# Shaping a nanobody against cyanobacterial ClpS

A tyrosine sits in a polar loop of the cyanobacterial ATP-dependent Clp protease adapter protein ClpS, just after two aspartates. That loop and the neighbouring helices, which mix greasy and charged side chains, form the site explored here with a 125-residue nanobody. All structures and changes in binding are computer predictions, not measurements.

The target sequence is: MSVETLERSSTVRKPAPRYRVLLHNDDYNSMEYVVQTLMQTVASLTQPQAVDIMMEAHTNGLALVITCAQEHAEFYCETLKNHGLISTMEPDE

The starting nanobody is: EVQLVESGGGLVQPGGSLRLSCAASGVTSSNYEMGWFRQAPGKGREFVATHMVILGVERTNYADSVKGRFTISRDNAGNSVYLQMNSLRAEDTAVYYCLFERLSSGRYRDDEDYWGQGTQVTVSS

The two are predicted to dock like this:
């Protein structure tokens, strides 16, 4: 075992910042369109999950779509907005 | 035109059970919510339970005051919803109304709500 194998093997890894992608209430678009757009934008969402997100946004004004790394959150948020939905993102603190 | 007919109300002792039925006709929507609200004397209409179907996804929701005691279900043939009410209490005394709401086109509120005439449930010894 050499001195070089004793180099700092433990580093404090700072977790990548996580962001919450949010969907706001939308009285303009159809339920079908909102659900389809969510599933097309965020491939990990199942249809039941997308329906729940859409209904929560409708009922409570706001719903969490997904929590993810900043670059992905920016992509999701912008893609949802480009499809005419109302979306924002915020740090997951 | 959607029409709703409730049945199954009546007088029952505390701890008893009743099953309410709501038969709907004229239902043409594949995205809808059906359910039950109730109104006690001198009070506003109170949410009880709903069954929702959107894009083939079915969900139920219950008021906290009835969870574990009431069960909403639907006839697989289509046009009826049921409310099984167990462990009834005096505070469950009310007129129970069936609601149907079409859920489409982003506007699924007031203009598409249909209500039944109501059925009386009385829980008294």
């Amino acid at each position: 075992m050499s001195v070089e194998t004793l180099e700092r093997s433990s580093t404090v890894r700072k977790p990548a910042p996580r962001y919450r992608v949010l969907l706001h209430n939308d009285d303009y678009n159809s339920m079908e369109y909102v659900v389809q757009t969510l599933m097309q934008t965020v491939a990990s969402l199942t249809q039941p999950q997308a329906v729940d997100i859409m209904m929560e946004a409708h009922t409570n004004g706001l719903a969490l779509v997904i929590t993810c790394a900043q670059e992905h959150a920016e992509f999701y948020c912008e893609t949802l907005k480009n499809h005419g939905l109302i979306s924002t993102m915020e740090p997951d603190e | 035109e959607v029409q709703l007919v409730e049945s199954g109300g009546g007088l029952v002792q505390p701890g008893g059970s009743l099953r309410l039925s709501c038969a709907a006709s004229g239902v043409t929507s594949s995205n809808y919510e059906m359910g039950w609200f109730r109104q006690a004397p001198g009070k506003g209409r109170e949410f009880v339970a709903t069954h929702m179907v959107i894009l083939g996804v079915e969900r139920t929701n219950y008021a906290d005051s009835v969870k574990g005691r009431f069960t909403i279900s639907r006839d697989n043939a289509g046009n009826s919803v049921y409310l099984q009410m167990n462990s009834l209490r005096a505070e469950d005394t009310a007129v129970y109304y069936c609601l149907f709401e079409r859920l489409s086109s982003g506007r699924y509120r007031d203009d598409e709500d249909y209500w039944g005439q109501g059925t009386q449930v009385t829980v008294s010894s």

Residues are numbered sequentially along each chain, not by an antibody scheme. Each round mutates the parent sequence, meaning the best design so far, and is judged against it.

## Round 1: Ser105Val

The starting nanobody has no reliable placement on ClpS, so its Ser105, in CDR3, has no known partners. What does a small greasy side chain do here?

The modelled interaction stays about level. The nanobody still finds no settled position, and the mutation is dropped.

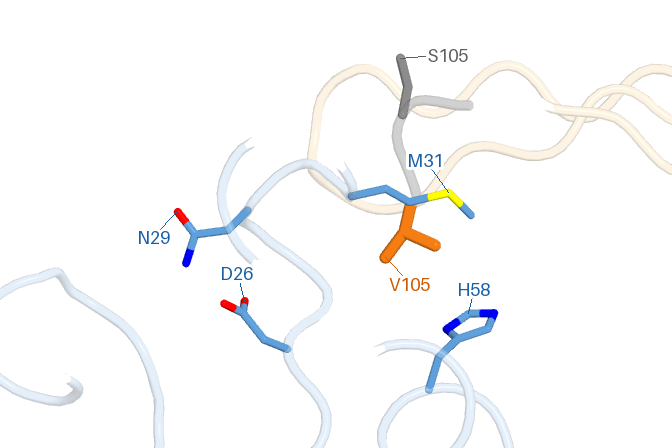
Ser105Val near target Asp26, Asn29, Met31 and His58, with the designs overlaid and the old side chain gray, the new one orange and target residues blue. Throughout, dashed lines are the polar contacts of just the one model drawn; a bond that most other predictions lack is treated as absent in the text.

## Round 2: Leu55Phe

Leu55, in the nanobody's CDR2, likewise has no contacts to go on. How does an aromatic ring compare with leucine?

The modelled interaction gets much stronger, and a well-defined complex appears. Phe55 rests against target Glu32, Val35, Gln36 and Gln47, and its backbone hydrogen-bonds to Gln47. The broad ring probably covers the valine and the carbon stems of its polar neighbours better than leucine can. This variant becomes the parent sequence.

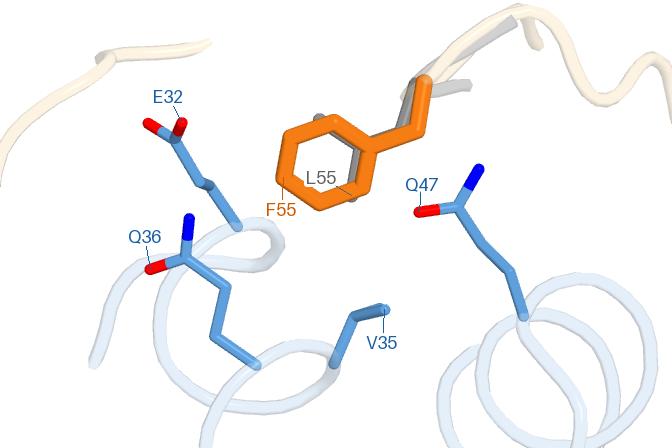
Leu55Phe with target Glu32, Val35, Gln36 and Gln47.

## Round 3: Ser104Tyr and Arg107Tyr

In CDR3, Ser104 grazes target Ser30 and Glu32. Arg107 hydrogen-bonds to the target's Asn29, bonds through its backbone to Ser30 and lies against Tyr33. What happens when both become tyrosine?

The modelled interaction gets far weaker, and the nanobody loses its defined position. Crowding at 104 or the loss of arginine's polar contacts could be responsible, but the pair cannot be separated. Neither is kept.

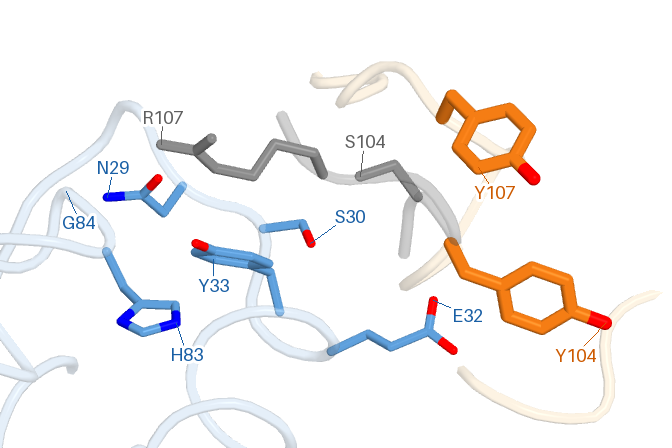
Ser104Tyr and Arg107Tyr, designs overlaid, near target Asn29, Ser30, Glu32 and Tyr33.

## Round 4: Arg109Leu

Further along CDR3, Arg109 forms a salt bridge with target Asp27 and a backbone hydrogen bond with Tyr28. Is leucine a fair exchange?

The modelled interaction weakens. Leu109 keeps the backbone bond and leans on target Asp27 and Ser30, but it cannot pair with a charge. This acidic loop seems to prefer a positive partner, and Arg109 stays.

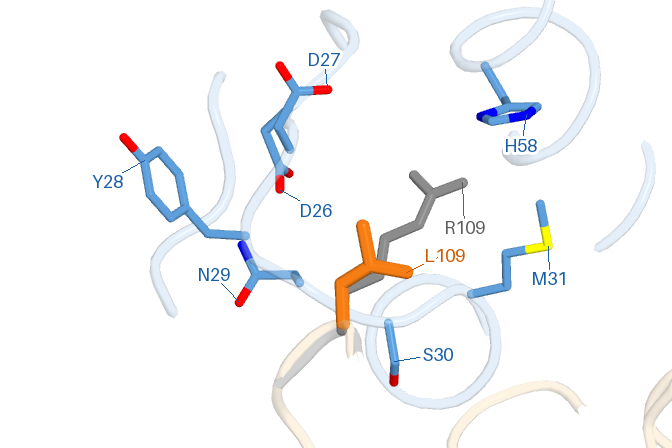
Arg109Leu beside target Asp27, Tyr28 and Ser30.

## Round 5: Ser105Gly and Tyr108Gln

The nanobody's Ser105 now brushes target Glu32, while its Tyr108 lies against target Tyr28. How does CDR3 fare with smaller residues at both positions?

The result is a weaker modelled interaction. Gly105 skims target Ser30 and Glu32, and Gln108 still meets Tyr28. Nanobody Gly106 gains a backbone bond to target Ser30, and Arg107 a bond to the backbone of His83. Glycine may loosen the loop, but neither mutation can be blamed alone, and both are discarded.

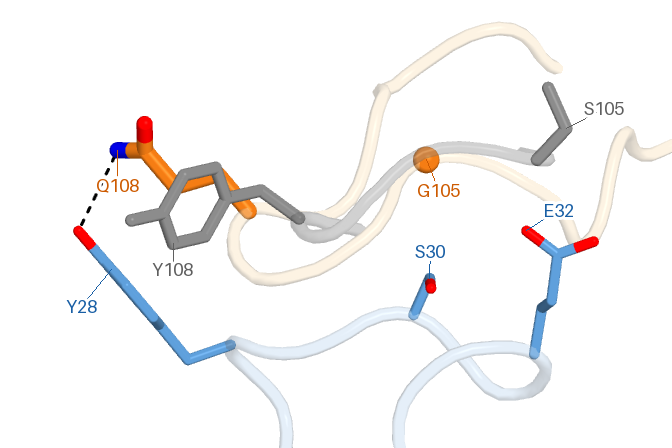
Ser105Gly and Tyr108Gln with target Tyr28, Ser30 and Glu32.

## Round 6: Gly106Pro

Gly106 in CDR3 makes a backbone hydrogen bond to target Ser30. What follows when the most flexible residue gives way to the most constrained?

The modelled interaction gets stronger. The hydrogen bond is gone, and Pro106 only lightly touches the target from Asp27 to Ser30. The gain may therefore come from holding CDR3 in a suitable shape. Pro106 joins the parent sequence.

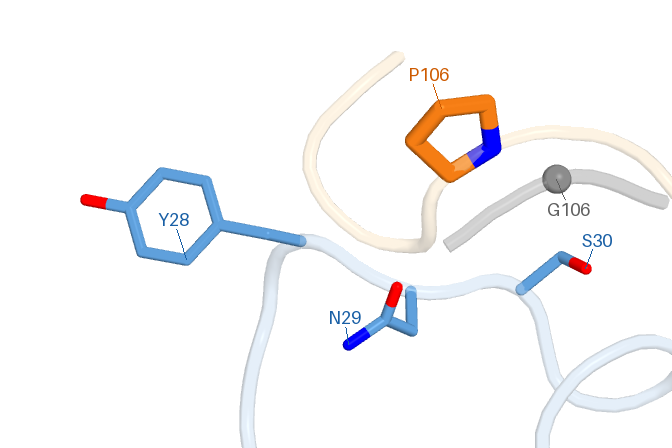
Gly106Pro, designs overlaid, beside target Tyr28, Asn29 and Ser30.

## Round 7: Asn31Arg

Asn31, in the nanobody's CDR1, nestles against target Glu32 and hydrogen-bonds to it. What does arginine make of this acidic neighbour?

The modelled interaction becomes much weaker, with no dependable placement left. Opposite charges help only when the geometry allows, and arginine is probably a poor fit where compact asparagine sits. Asn31 is retained.

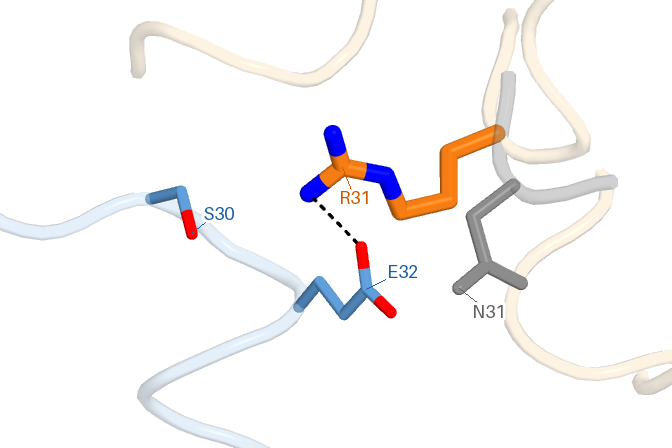
Asn31Arg near target Ser30 and Glu32.

## Round 8: Arg59Ile

In CDR2, Arg59 forms a salt bridge with target Asp52. What if a branched hydrocarbon takes its place?

The modelled interaction hardly changes. Ile59 gives up the bridge and settles against target Met55. Nanobody Met52 gains contact with target Met31, and Phe55 takes over from Val57 against Gln47. New packing seems to offset the lost charge pair, but with no net gain the parent sequence stands.

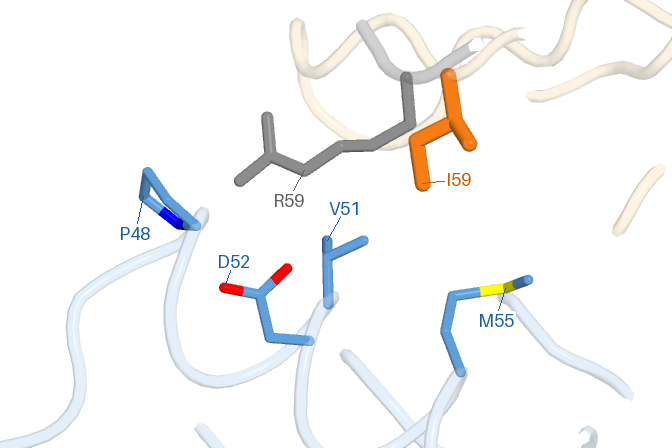
Arg59Ile with target Pro48, Val51, Asp52 and Met55.

## Round 9: Arg59Asn

The same Arg59, still paired with target Asp52, now becomes asparagine. Does a short polar side chain behave like isoleucine?

Here the modelled interaction gets weaker, and the mutation is set aside. Asn59 makes no lasting contact with ClpS. The position apparently needs to offer either a salt bridge or greasy packing, and asparagine supplies neither.

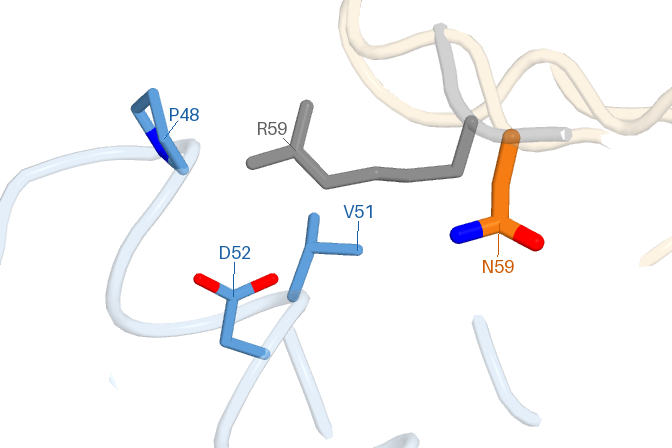
Arg59Asn near target Pro48, Val51 and Asp52.

## Round 10: Asn31Arg and Val57Asn

The nanobody's Asn31 bonds to target Glu32, and its Val57, in CDR2, sits against target Gln47, Pro48 and Val51. How does arginine at 31 fare alongside asparagine at 57?

A large weakening of the modelled interaction follows, and the placement becomes uncertain. Asn31Arg does this by itself, so little can be learned about Val57Asn beyond its failure to compensate. Both are dropped.

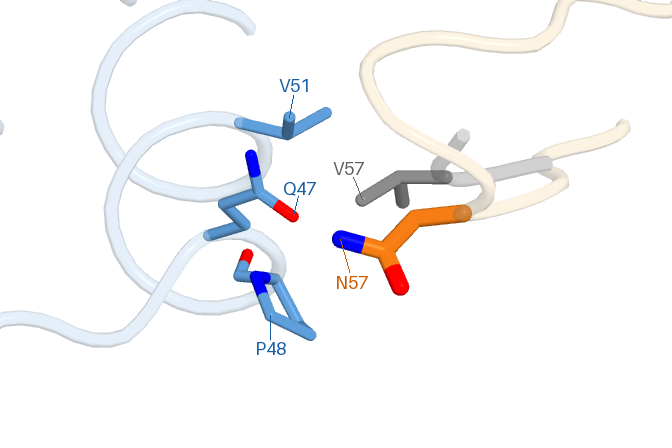
Val57Asn, designs overlaid, near target Gln47, Pro48 and Val51.

## Round 11: Ser105Asn

In the current parent sequence, Ser105 makes only glancing contact with target Ser30. What difference does a slightly larger polar residue make?

The modelled interaction gets far weaker. Asn105 grazes target Ser30 and Glu32, and nanobody Phe55 even regains a backbone bond to Gln47. These contacts do not explain the loss. The mutation is not kept.

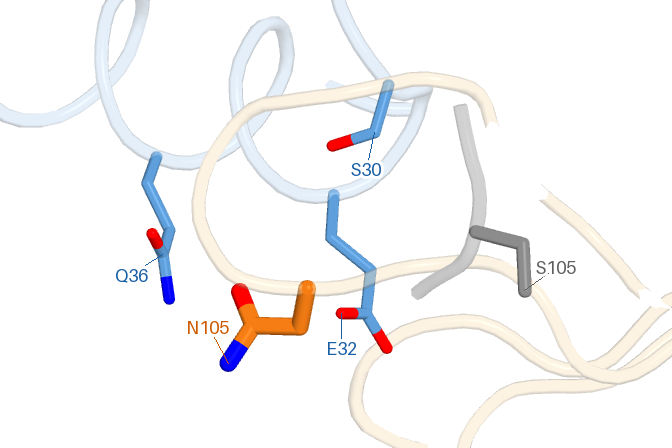
Ser105Asn, designs overlaid, with target Ser30, Glu32 and Gln36.

## Round 12: Ser104Pro

Ser104 lightly touches target Ser30 and Glu32, two positions from the nanobody's Pro106. How does CDR3 take a second proline?

The modelled interaction weakens sharply, and no trustworthy complex remains. Proline restricts the backbone and removes its amide hydrogen, which may prevent the shape needed here. Both variants that replace Ser104 lose their placement, and the serine stays.

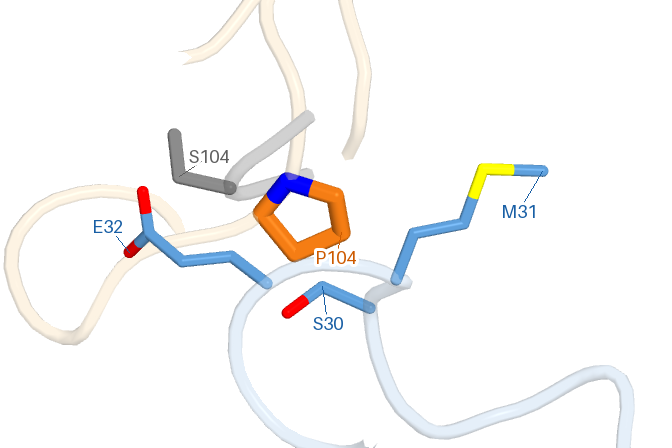
Ser104Pro, designs overlaid, near target Ser30, Met31 and Glu32.

## Round 13: Val53Thr and Ser105Lys

Val53 in CDR2 has no consistent contact with ClpS, and Ser105 in CDR3 just reaches target Ser30. What do threonine and lysine bring to these marginal positions?

Together they make the modelled interaction stronger. Thr53 still has no steady partner, Lys105 only brushes target Ser30, and nanobody Ile54 loses contact with target Met31, so the contacts offer no explanation. Extra positive charge near an acidic site might help, but neither mutation is tested alone. Both enter the parent sequence.

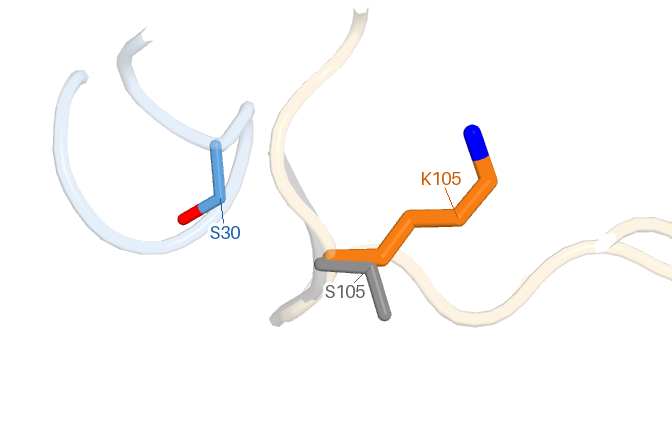
Ser105Lys beside target Ser30.

## Round 14: Val57His

The nanobody's Val57 fits against target Gln47, Pro48 and Val51. How does a polar ring serve in that spot?

The modelled interaction gets weaker. His57 hydrogen-bonds to Gln47 and still touches Pro48, but leaves Val51, which nanobody Arg59 now contacts. Nanobody Ile54 also trades target Val35 for Met31. The new bond probably does not repay the disturbed hydrophobic packing, and valine remains.

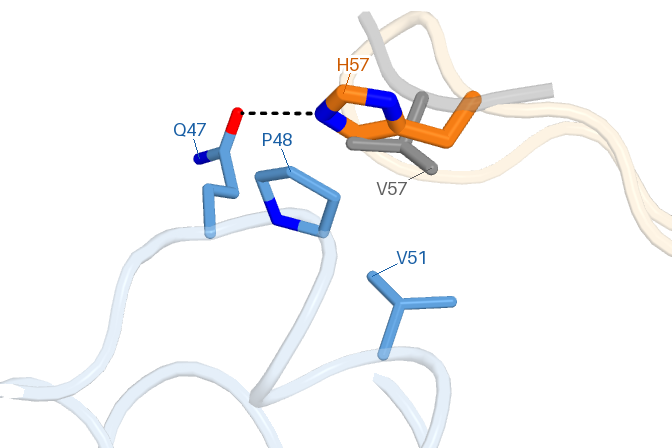
Val57His with target Gln47, Pro48 and Val51.

## Round 15: Tyr108Gly

Tyr108 in CDR3 covers target Asp27 and Tyr28 and shares a backbone hydrogen bond with Asp27. What happens without its side chain?

The modelled interaction is essentially unchanged. Gly108 makes no steady contact, but nanobody Arg107 leaves target Met31 to lie against Tyr28 and bond with its backbone. The neighbour seems to compensate, suggesting that the ring is dispensable. The parent sequence keeps Tyr108.

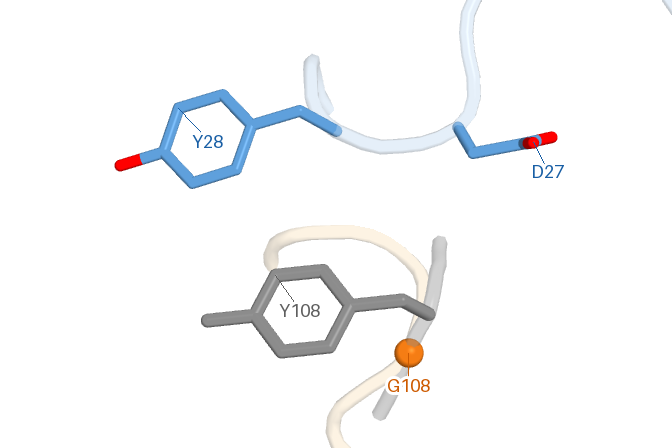
Tyr108Gly beside target Asp27 and Tyr28.

## Round 16: Asn31Thr

The nanobody's Asn31 still touches and hydrogen-bonds to target Glu32. Can another small polar residue do the same job?

The modelled interaction is much weaker, although Thr31 keeps both kinds of contact with Glu32. The contacts alone cannot account for this, and asparagine's exact shape or backbone preference may matter. Threonine is rejected.

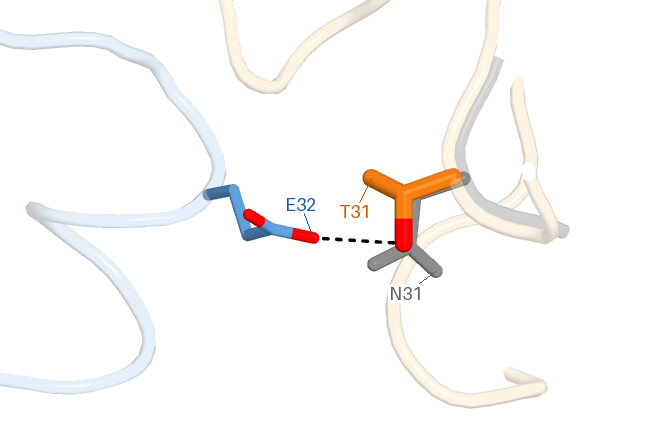
Asn31Thr with target Glu32.

## Round 17: Asn31Pro and Pro106Ser

Nanobody Asn31 holds target Glu32, while Pro106 skims target Asp27, Tyr28 and Ser30. What comes of adding a proline to CDR1 and removing one from CDR3?

The modelled interaction gets far weaker, and the nanobody shifts. Pro31 has no stable partner, while Ser106 makes a backbone bond to target Ser30. Nanobody Tyr32 and Ile54 move onto target Met31, and Met52 onto His58, but Ile54 leaves Val35, Val57 leaves Gln47 and Leu103 leaves Met31. Earlier rounds suggest that either mutation could contribute, and neither is carried forward.

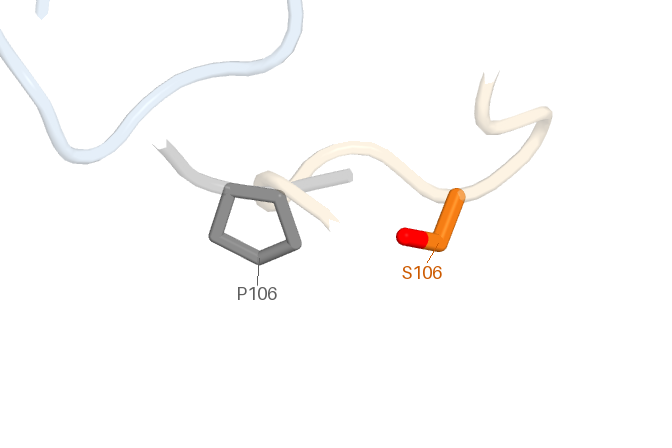
Pro106Ser with the designs overlaid and no target residue close enough to be drawn.

## Round 18: Phe55Met

Phe55 in CDR2 lies across target Glu32, Val35 and Gln36. How does a flexible hydrophobic chain compare with the ring?

The modelled interaction weakens, and the nanobody again changes position. Its Met55 keeps Glu32 and Val35 and gains a backbone bond to Gln47, but loses Gln36. Nanobody Ile54 slides from target Val35 to Met54 and Met55, and Lys105 bonds to target Asn25. Meanwhile, nanobody Asn31 loses its packing against Glu32, and Leu103 its backbone bond to that residue. Since leucine also does worse, the flat, rigid ring is the likely advantage, and Phe55 stays.

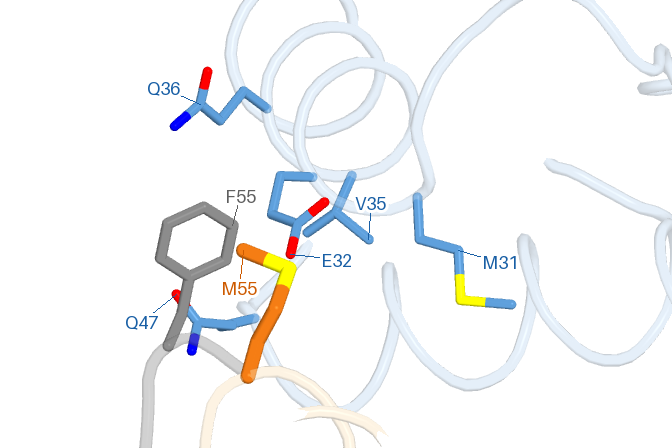
Phe55Met with target Met31, Glu32, Val35, Gln36 and Gln47.

## The resulting design

The best design comes from round 13 and carries Val53Thr, Leu55Phe, Ser105Lys and Gly106Pro. Its modelled interaction is far stronger than that of the starting nanobody, and its interface is predicted with confidence.

Its sequence is: EVQLVESGGGLVQPGGSLRLSCAASGVTSSNYEMGWFRQAPGKGREFVATHMTIFGVERTNYADSVKGRFTISRDNAGNSVYLQMNSLRAEDTAVYYCLFERLSKPRYRDDEDYWGQGTQVTVSS

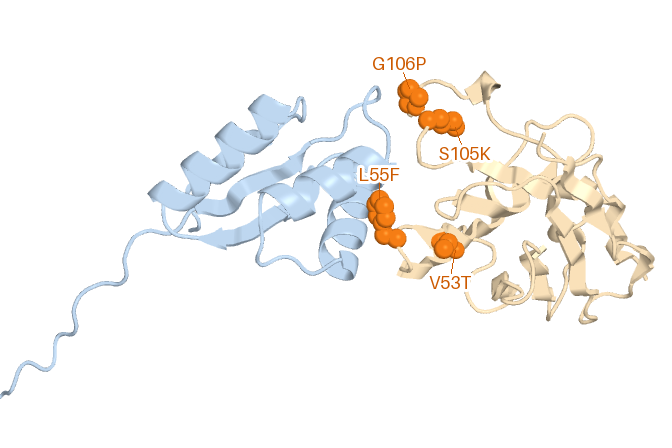
The whole final complex, with the target pale blue, the nanobody pale orange and the side chains that differ from the start as orange spheres.

## What ClpS asks of a binder

On the target's helices, the predictions favor hydrophobic side chains from CDR2. An aromatic ring at 55 covers target Glu32, Val35 and Gln36, and a compact valine at 57 meets Gln47, Pro48 and Val51. Nanobody Ile54 adds contact with target Val35 and Val51, and nanobody Met52 with target Met54 and Met55. Position 59 can use arginine against target Asp52 or isoleucine against target Met55.

At target Glu32, the predictions favor asparagine at nanobody position 31 over every replacement tried. Nanobody Leu103 also bonds to the backbone of Glu32 while resting on target Met31.

Along the acidic loop, they favor a positively charged CDR3 with serine at 104 and proline at 106. In the final model, Arg107 forms a salt bridge with target Asp26 and hydrogen bonds with Asn25, Asp27 and Asn29. Arginine is preferred to leucine at 109, although it is not among the final contacts. Tyr108 covers target Asp27 and Tyr28 but appears replaceable, and Lys105 is supported only together with Thr53.

The predictions argue against replacing Asn31, placing proline at 104, using asparagine at 59 or 105, and trading hydrophobic packing at 55 or 57 for an extra hydrogen bond.